Scientist: The target is a tRNA methyltransferase from Bacillales, with this sequence: MKIFENIINHKINTITTDELLKYAKQFHIKITRQQAHDIANYLHGSNINIFDHSGRKTVIKEIAKIAGPETAKELNKLFVQFTK

The starting nanobody, numbered sequentially along its chain, is: QVKLEESGGGSVQTGGSLRLTCAASGRTFSIDTFGWFRQAPGKEREFVSGILIRIDILGYADSVKGRFTISRDNAKNTVDLQMNSLKPEDTAIYYCAAELTLSAKVSEEHFSYWGQGTQVTVSS

A model of the two together, with the target as the first chain:
């Protein structure tokens, strides 16, 4: 049963700048408002499935371009935790 | 250690409502996931609803979506399941479950802590 997976994917694919900043603070991931805006724009309408390895890898690569490798590494830890 | 105790079960007629409460005690600050499960006679225990606390995501099994609402009171360390428009097929023992990690999975083996269950009976 993949009830939470569908909800999480939908939230990621529709996430707003303010929501992204809220979750970043909650998970202690540093991003600026401009970085959050750029990440949200990248994710919007992307139909990404973070529970698929290649989809997750693509997202993390793009986030590293926007917010740097350290932020991308921290986000990847969270995504991997969800798949366990 | 976390302890869970369900309350609010009982008997109602079809179309009625019940509110279940799961009270958590012990190391409650460590709980990351709450789930409600149910087991009808002769059937396997199935997921009903759950909360991923840190990301504030609520999930429902298709059979209860639109009729049941899960909510949490962090100050009281309780999780409620409001059950509306109850049907005879909702008759079961309802269990509260908790886990100390986030997971998108809803299987019972993911949850380490369980209450003793509360009976819900819905008559025709």
């Amino acid at each position: 049963m993949k009830i939470f997976e569908n909800i999480i994917n939908h939230k990621i694919n529709t996430i707003t700048t303010d929501e992204l900043l809220k979750y970043a603070k909650q998970f202690h991931i540093k991003i600026t408002r401009q970085q959050a805006h750029d990440i949200a724009n990248y994710l919007h309408g992307s139909n990404i499935n973070i529970f698929d390895h290649s989809g997750r890898k693509t997202v993390i690569k793009e986030i590293a371009k926007i917010a740097g490798p350290e932020t991308a590494k921290e986000l990847n830890k969270l995504f991997v935790q969800f798949t366990k | 250690q976390v302890k869970l105790e369900e309350s609010g079960g009982g008997s109602v007629q079809t179309g009625g409502s019940l509110r279940l409460t799961c009270a958590a005690s012990g190391r409650t600050f460590s709980i990351d996931t709450f789930g409600w499960f149910r087991q009808a006679p002769g059937k396997e225990r199935e997921f009903v609803s759950g909360i991923l606390i840190r990301i504030d995501i609520l999930g429902y099994a298709d059979s209860v979506k639109g009729r049941f609402t899960i909510s949490r009171d962090n100050a009281k360390n309780t999780v409620d399941l409001q059950m509306n428009s109850l049907k005879p097929e909702d008759t079961a023992i309802y269990y509260c479950a908790a886990e100390l990690t986030l997971s998108a999975k809803v299987s019972e083996e993911h949850f380490s802590y369980w209450g003793q269950g509360t009976q819900v009976t819905v008559s025709s």

Colleague: Every complex here is a computed model, and every binding outcome is a prediction, not a measurement.

Scientist: What does I55V/L58K/E108P do to the nanobody?

Colleague: In CDR2, I55 rests against the target's I8, F27 and F82, while L58 grazes its F4 and I7. E108, in CDR3, has no lasting contact. The variant is predicted to improve binding greatly and becomes the current lead. V55 lies against Y23 and F27, the other new residues remain peripheral, and binder K105 gains a hydrogen bond to the target's T83 backbone. Valine may fit this aromatic patch better, but no substitution can be credited individually.

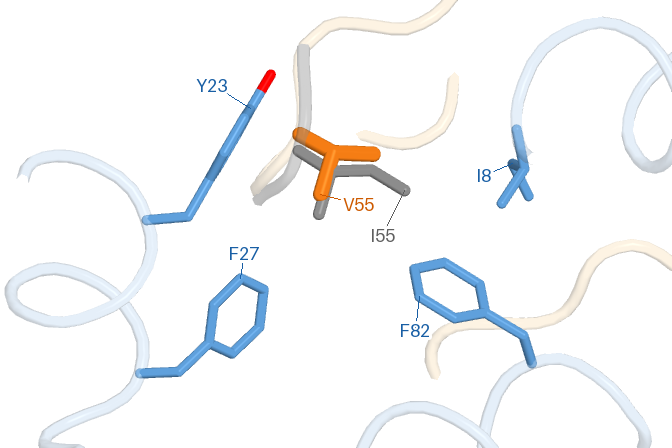
I55V is shown with the old side chain gray, the new one orange, and target residues I8, Y23, F27 and F82 blue. Here and below, any dashes link polar atoms that lie close in one sampled model; the description keeps to bonds found in a majority of the models.

Scientist: What about G59A, in CDR2?

Colleague: G59 only brushes the target's I3, F4 and I7. Alanine is predicted to impair binding. Its methyl meets F4 and binder L52 gains target F82, but binder I57 loses target K11. Even this small addition may shift the loop.

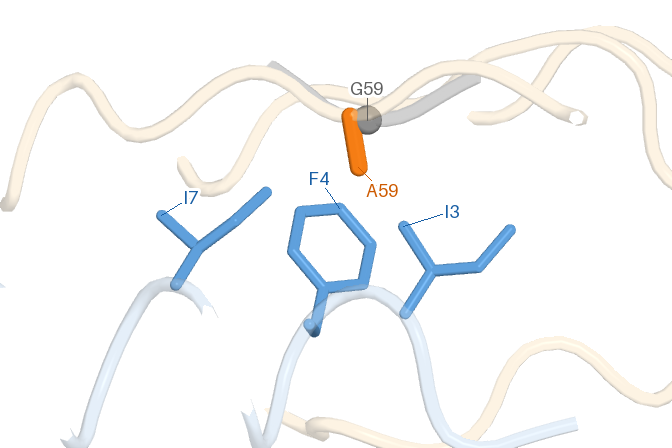
G59A is shown with target I3, F4 and I7.

Scientist: And K105Y, in CDR3?

Colleague: K105 hydrogen-bonds to the target's T83 backbone and lies along K84. The prediction is that tyrosine impairs binding severely. It touches T83 and K84 without that bond, and neighboring S103 loses its bond to the target's K84 backbone. The ring probably disturbs the loop's polar hold on the target's C-terminus.

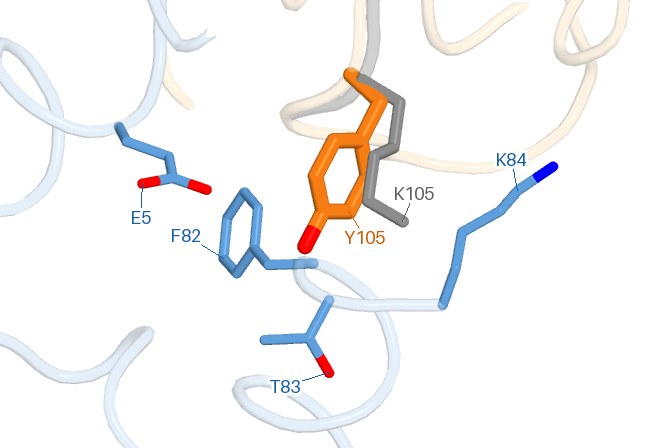
K105Y appears beside target E5, F82, T83 and K84.

Scientist: How does R54G/A104W/K105Y fare?

Colleague: R54, in CDR2, contacts the target's Q26 and F27. A104, in CDR3, touches target F51 and shares a backbone hydrogen bond with F82, while K105 holds T83 and K84. Binding is predicted to be greatly impaired, and the model finds no reliable placement. K105Y is unfavorable alone, so the other substitutions' roles are unclear.

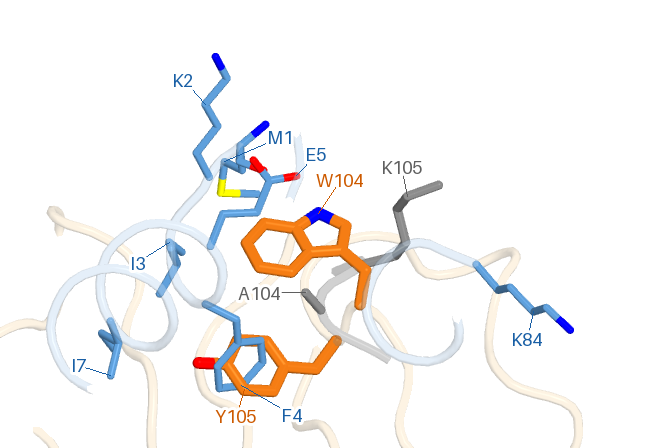
A104W and K105Y are overlaid on the earlier design's pose, near target residues including F4, E5 and K84.

Scientist: What happens with L52P/S103F/A104L?

Colleague: L52, in CDR2, leans on target F4. S103 bonds to the K84 backbone, and A104 meets F51 and F82. This variant is predicted to impair binding sharply, leaving the complex's arrangement uncertain. Proline could distort CDR2, and phenylalanine lacks serine's hydroxyl, but the effects cannot be separated.

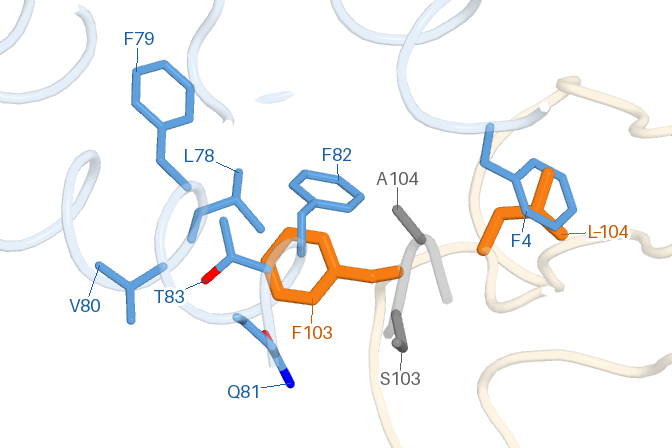
A104L and S103F are overlaid on the earlier design's pose, near target residues including F4, Q81, F82 and T83.

Scientist: Suppose the only substitution is L52S.

Colleague: That replaces the leucine against target F4. Serine is predicted to impair binding heavily, and no dependable pose emerges. A small polar group probably leaves this hydrophobic surface poorly covered.

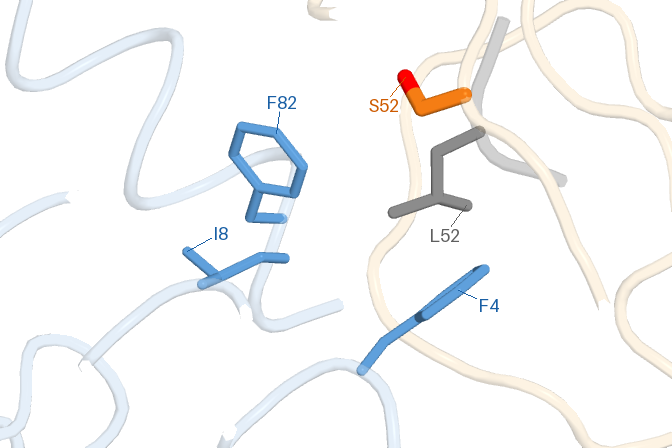
L52S is shown with target F4, I8 and F82.

Scientist: And A104L by itself?

Colleague: Alanine sits against target F51, with its backbone bonded to F82. Leucine is expected to impair binding greatly. It reaches F4 and I8 as well as F51 and F82, yet the backbone bond disappears, along with the hydrogen bonds from binder S103 and K105. The extra bulk seems to push CDR3 out of position.

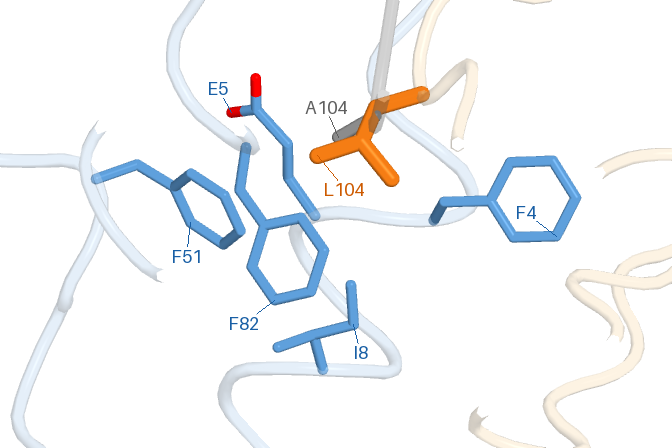
A104L sits among target F4, E5, I8, F51 and F82.

Scientist: What does I51R do in CDR2?

Colleague: The binder's I51 hardly reaches target F4. Arginine is predicted to impair binding. It stays just as marginal, though binder K105 loses its bond to target T83. The local contacts don't explain this result.

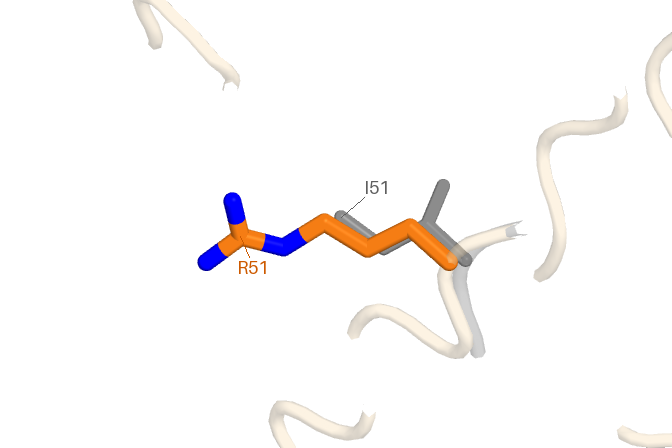
I51R is shown with no target residue close enough to draw.

Scientist: How about I51R/L102V/K105L?

Colleague: I51 skims target F4. In CDR3, L102 covers the target's F27 and F82, and K105 holds T83 and K84. This combination, too, is predicted to impair binding. V102 touches Q81 and F82 but not F27, L105 keeps its neighbors without the hydrogen bond, and binder V55 loses target Y23. Those losses may matter, although I51R is already unfavorable alone.

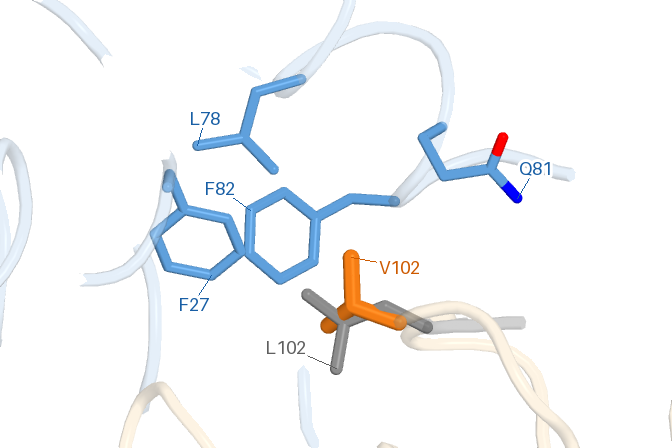
L102V is shown with target F27, L78, Q81 and F82.

Scientist: What comes of V55T/S103L/H110M?

Colleague: V55 contacts the target's Y23 and F27, S103 bonds to its K84 backbone, and H110, in CDR3, grazes K84. The models predict greatly impaired binding and cannot place the nanobody with confidence. Threonine brings polarity to an aromatic patch and leucine removes a hydrogen-bonding group, so either might contribute.

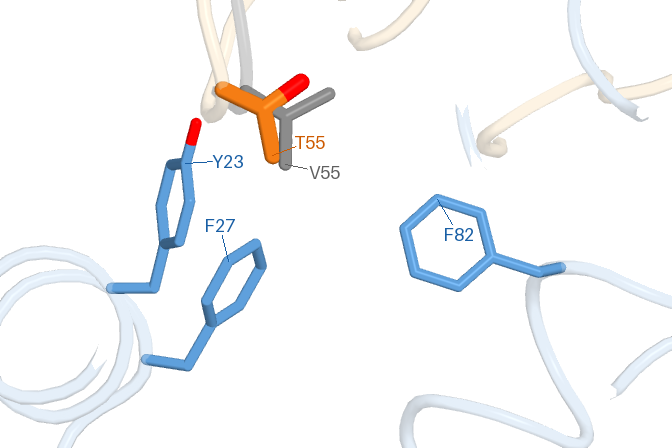
V55T appears beside target Y23, F27 and F82.

Scientist: What about A104F?

Colleague: The alanine touches target F51 and pairs backbones with F82. Phenylalanine is predicted to impair binding severely. The ring contacts I8, F51 and F82, but binder positions 103 to 105 lose their hydrogen bonds, and L102 loses target F27. As with leucine, crowding is the likely cause.

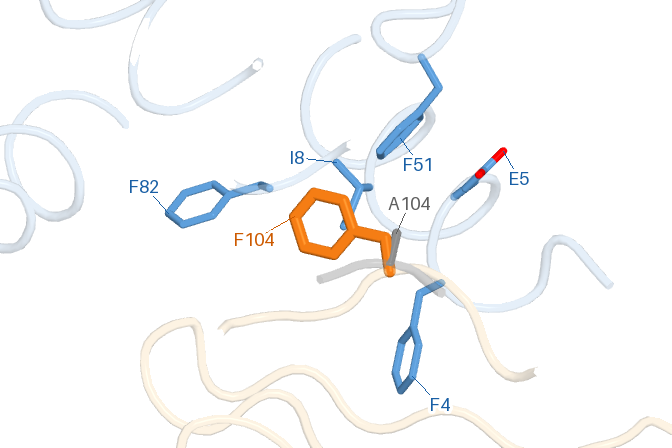
A104F is drawn with target F4, E5, I8, F51 and F82.

Scientist: And V106T, further along CDR3?

Colleague: V106 rests on the target's M1 and F4. Predicted binding is essentially unchanged, so the current lead keeps valine. Threonine retains F4 and loses M1. Its similar shape seems sufficient, which suggests the M1 contact matters little.

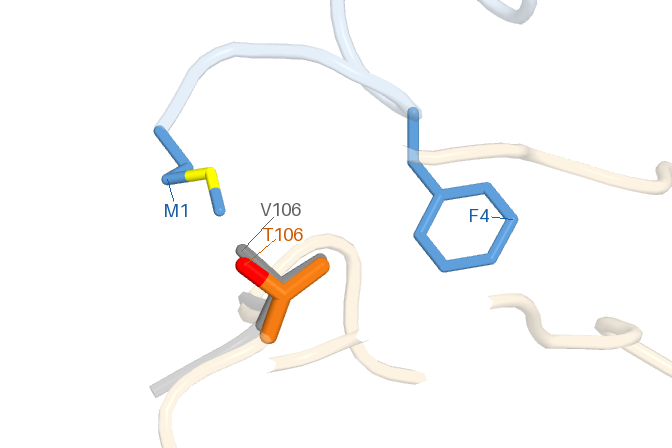
V106T is shown with target M1 and F4.

Scientist: How does A104D behave?

Colleague: It replaces the methyl next to target F51, where the backbone bonds to F82. Aspartate is predicted to impair binding strongly. It still touches F51, but its negative charge lies near the target's E5, and the hydrogen bonds from binder positions 103 to 105 vanish. Repulsion and the cost of burying a charge are plausible causes.

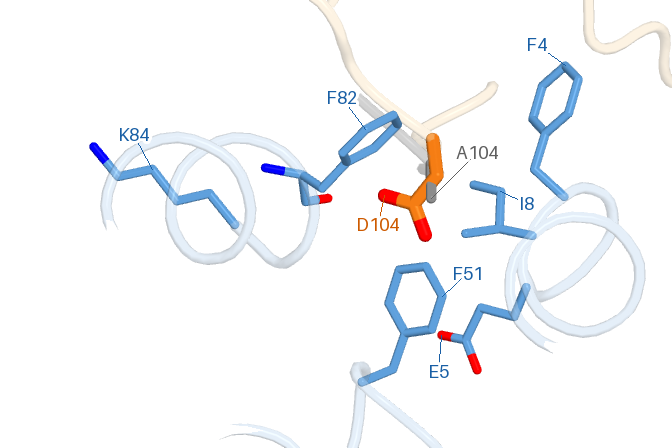
A104D is shown with target residues including E5, F51, F82 and K84.

Scientist: What does L52M give?

Colleague: The leucine's partner is target F4. Methionine is predicted to improve binding, and this variant becomes the current lead. M52 spans F4, I8 and F82, and binder A104 now nestles against F82, although V55 no longer packs against target Y23. The longer, flexible chain probably fills the hydrophobic space better, consistent with serine's poor showing.

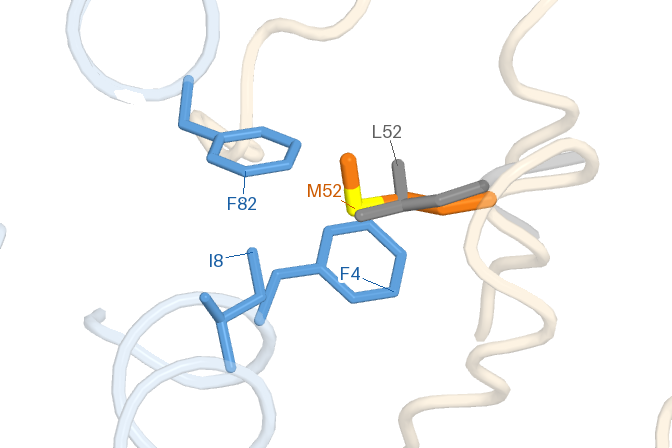
L52M is drawn with target F4, I8 and F82.

Scientist: With M52 in place, what about A104I?

Colleague: A104 now touches the target's F51 and F82 and keeps its backbone bond to F82. The predictions have isoleucine impairing binding greatly. It adds contacts with F4 and E5, but the backbone bond goes, and binder V55 loses F82 while regaining Y23. Again, the side chain appears too large.

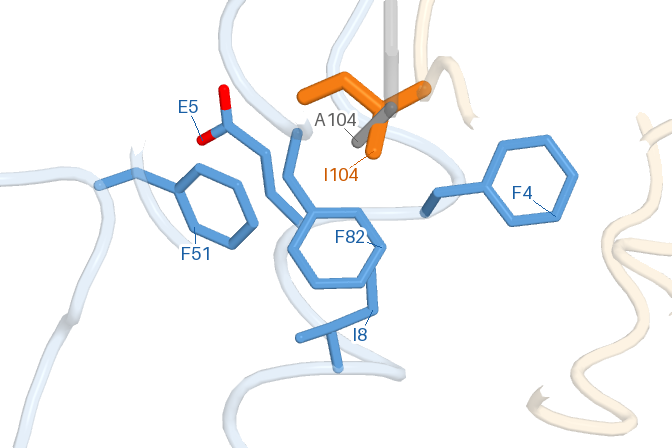
A104I sits among target F4, E5, I8, F51 and F82.

Scientist: And T33W, in CDR1?

Colleague: T33 makes only glancing contact with target F4. Tryptophan is predicted to impair binding severely. It presses on F4 and binder L102 gains a backbone hydrogen bond to target Q81, but A104 loses its packing against F82. The large ring may disrupt the fit around F4, which other binder residues already surround.

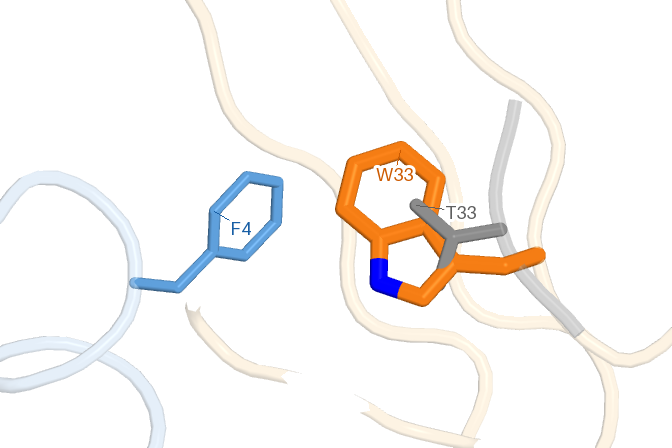
T33W is shown next to target F4.

Scientist: What happens with A104T?

Colleague: Alanine has its contacts with target F51 and F82, including the backbone bond. Threonine is predicted to leave binding about the same, and the current lead retains alanine. T104 preserves those interactions, touches F4 and adds a side-chain hydrogen bond to the F82 backbone. It is branched like isoleucine but smaller, and apparently fits without displacing the loop.

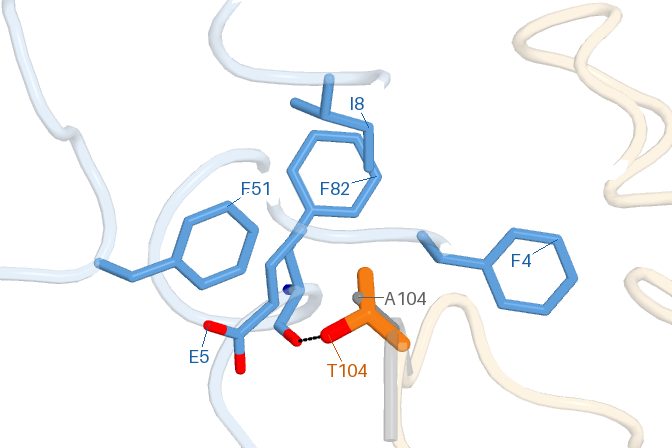
A104T is drawn with target F4, E5, I8, F51 and F82.

Scientist: How does G50Y/V55N/D56F in CDR2 do?

Colleague: G50 brushes target F4, and D56 skims K11 and Y23. V55 lies against F27 and F82, with a backbone hydrogen bond to Y23. Binding is predicted to be heavily impaired, with no trustworthy pose. The new rings could crowd the loop, and asparagine may suit the aromatic patch poorly, but none is tested alone.

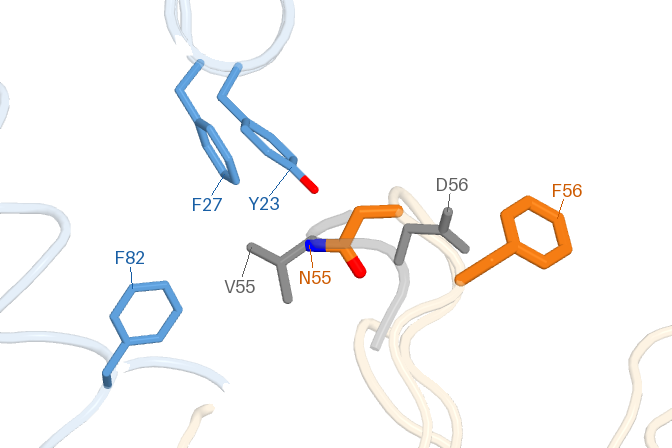
V55N and D56F are overlaid on the earlier design's pose, with target Y23, F27 and F82.

Scientist: What about L102W?

Colleague: L102 contacts the target's F27, Q81 and F82. Tryptophan is predicted to impair binding greatly. It keeps those partners, reaches L78 and hydrogen-bonds to its backbone. However, binder M52 loses target I8, and V55 loses F82. The ring may gain its contacts at the expense of CDR2's fit.

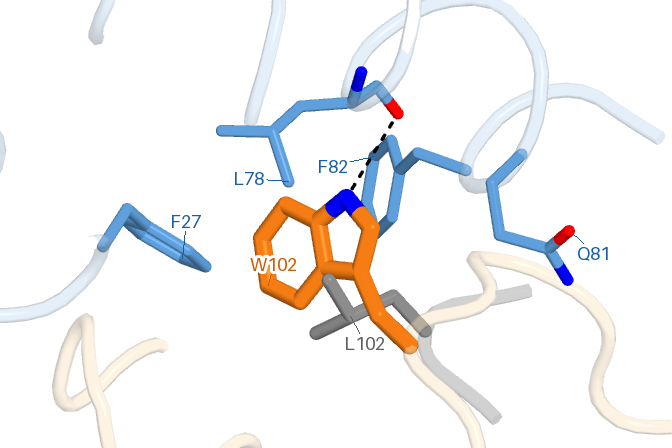
L102W is shown with target F27, L78, Q81 and F82.

Scientist: Which design comes out best overall?

Colleague: The current lead, carrying L52M/I55V/L58K/E108P, has a confidently modeled interface and is predicted to bind far better than the start. Its sequence is: QVKLEESGGGSVQTGGSLRLTCAASGRTFSIDTFGWFRQAPGKEREFVSGIMIRVDIKGYADSVKGRFTISRDNAKNTVDLQMNSLKPEDTAIYYCAAELTLSAKVSPEHFSYWGQGTQVTVSS

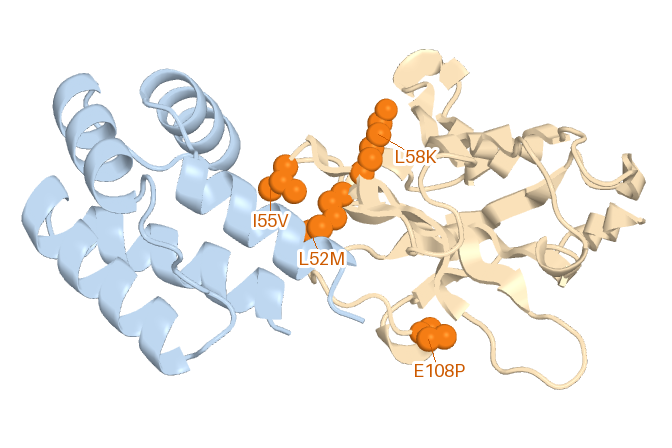
The whole final complex shows the target in pale blue, the binder in pale orange, and side chains that differ from the start as orange spheres.

Scientist: So what does this target want from a binder?

Colleague: The predictions favor closely fitted hydrophobic side chains over its helical surface around F4, I8, F27 and F82. On the binder, that means flexible methionine at 52, valine at 55 and leucine at 102, supported by framework F47, R54 and I57. Position 106 accepts valine or threonine.

They also favor CDR3 hydrogen bonds to the target's C-terminal backbone: S103 to K84, K105 to T83, and the backbone of 104 to F82. Position 104 does best small and uncharged, as alanine or threonine.

The substitutions to avoid, by these predictions, are bulk or negative charge at 104, serine at 52, tyrosine at 105, tryptophan at 33 or 102, arginine at 51 and even alanine at 59. Extra contacts tend not to help when they cost the existing packing or hydrogen bonds.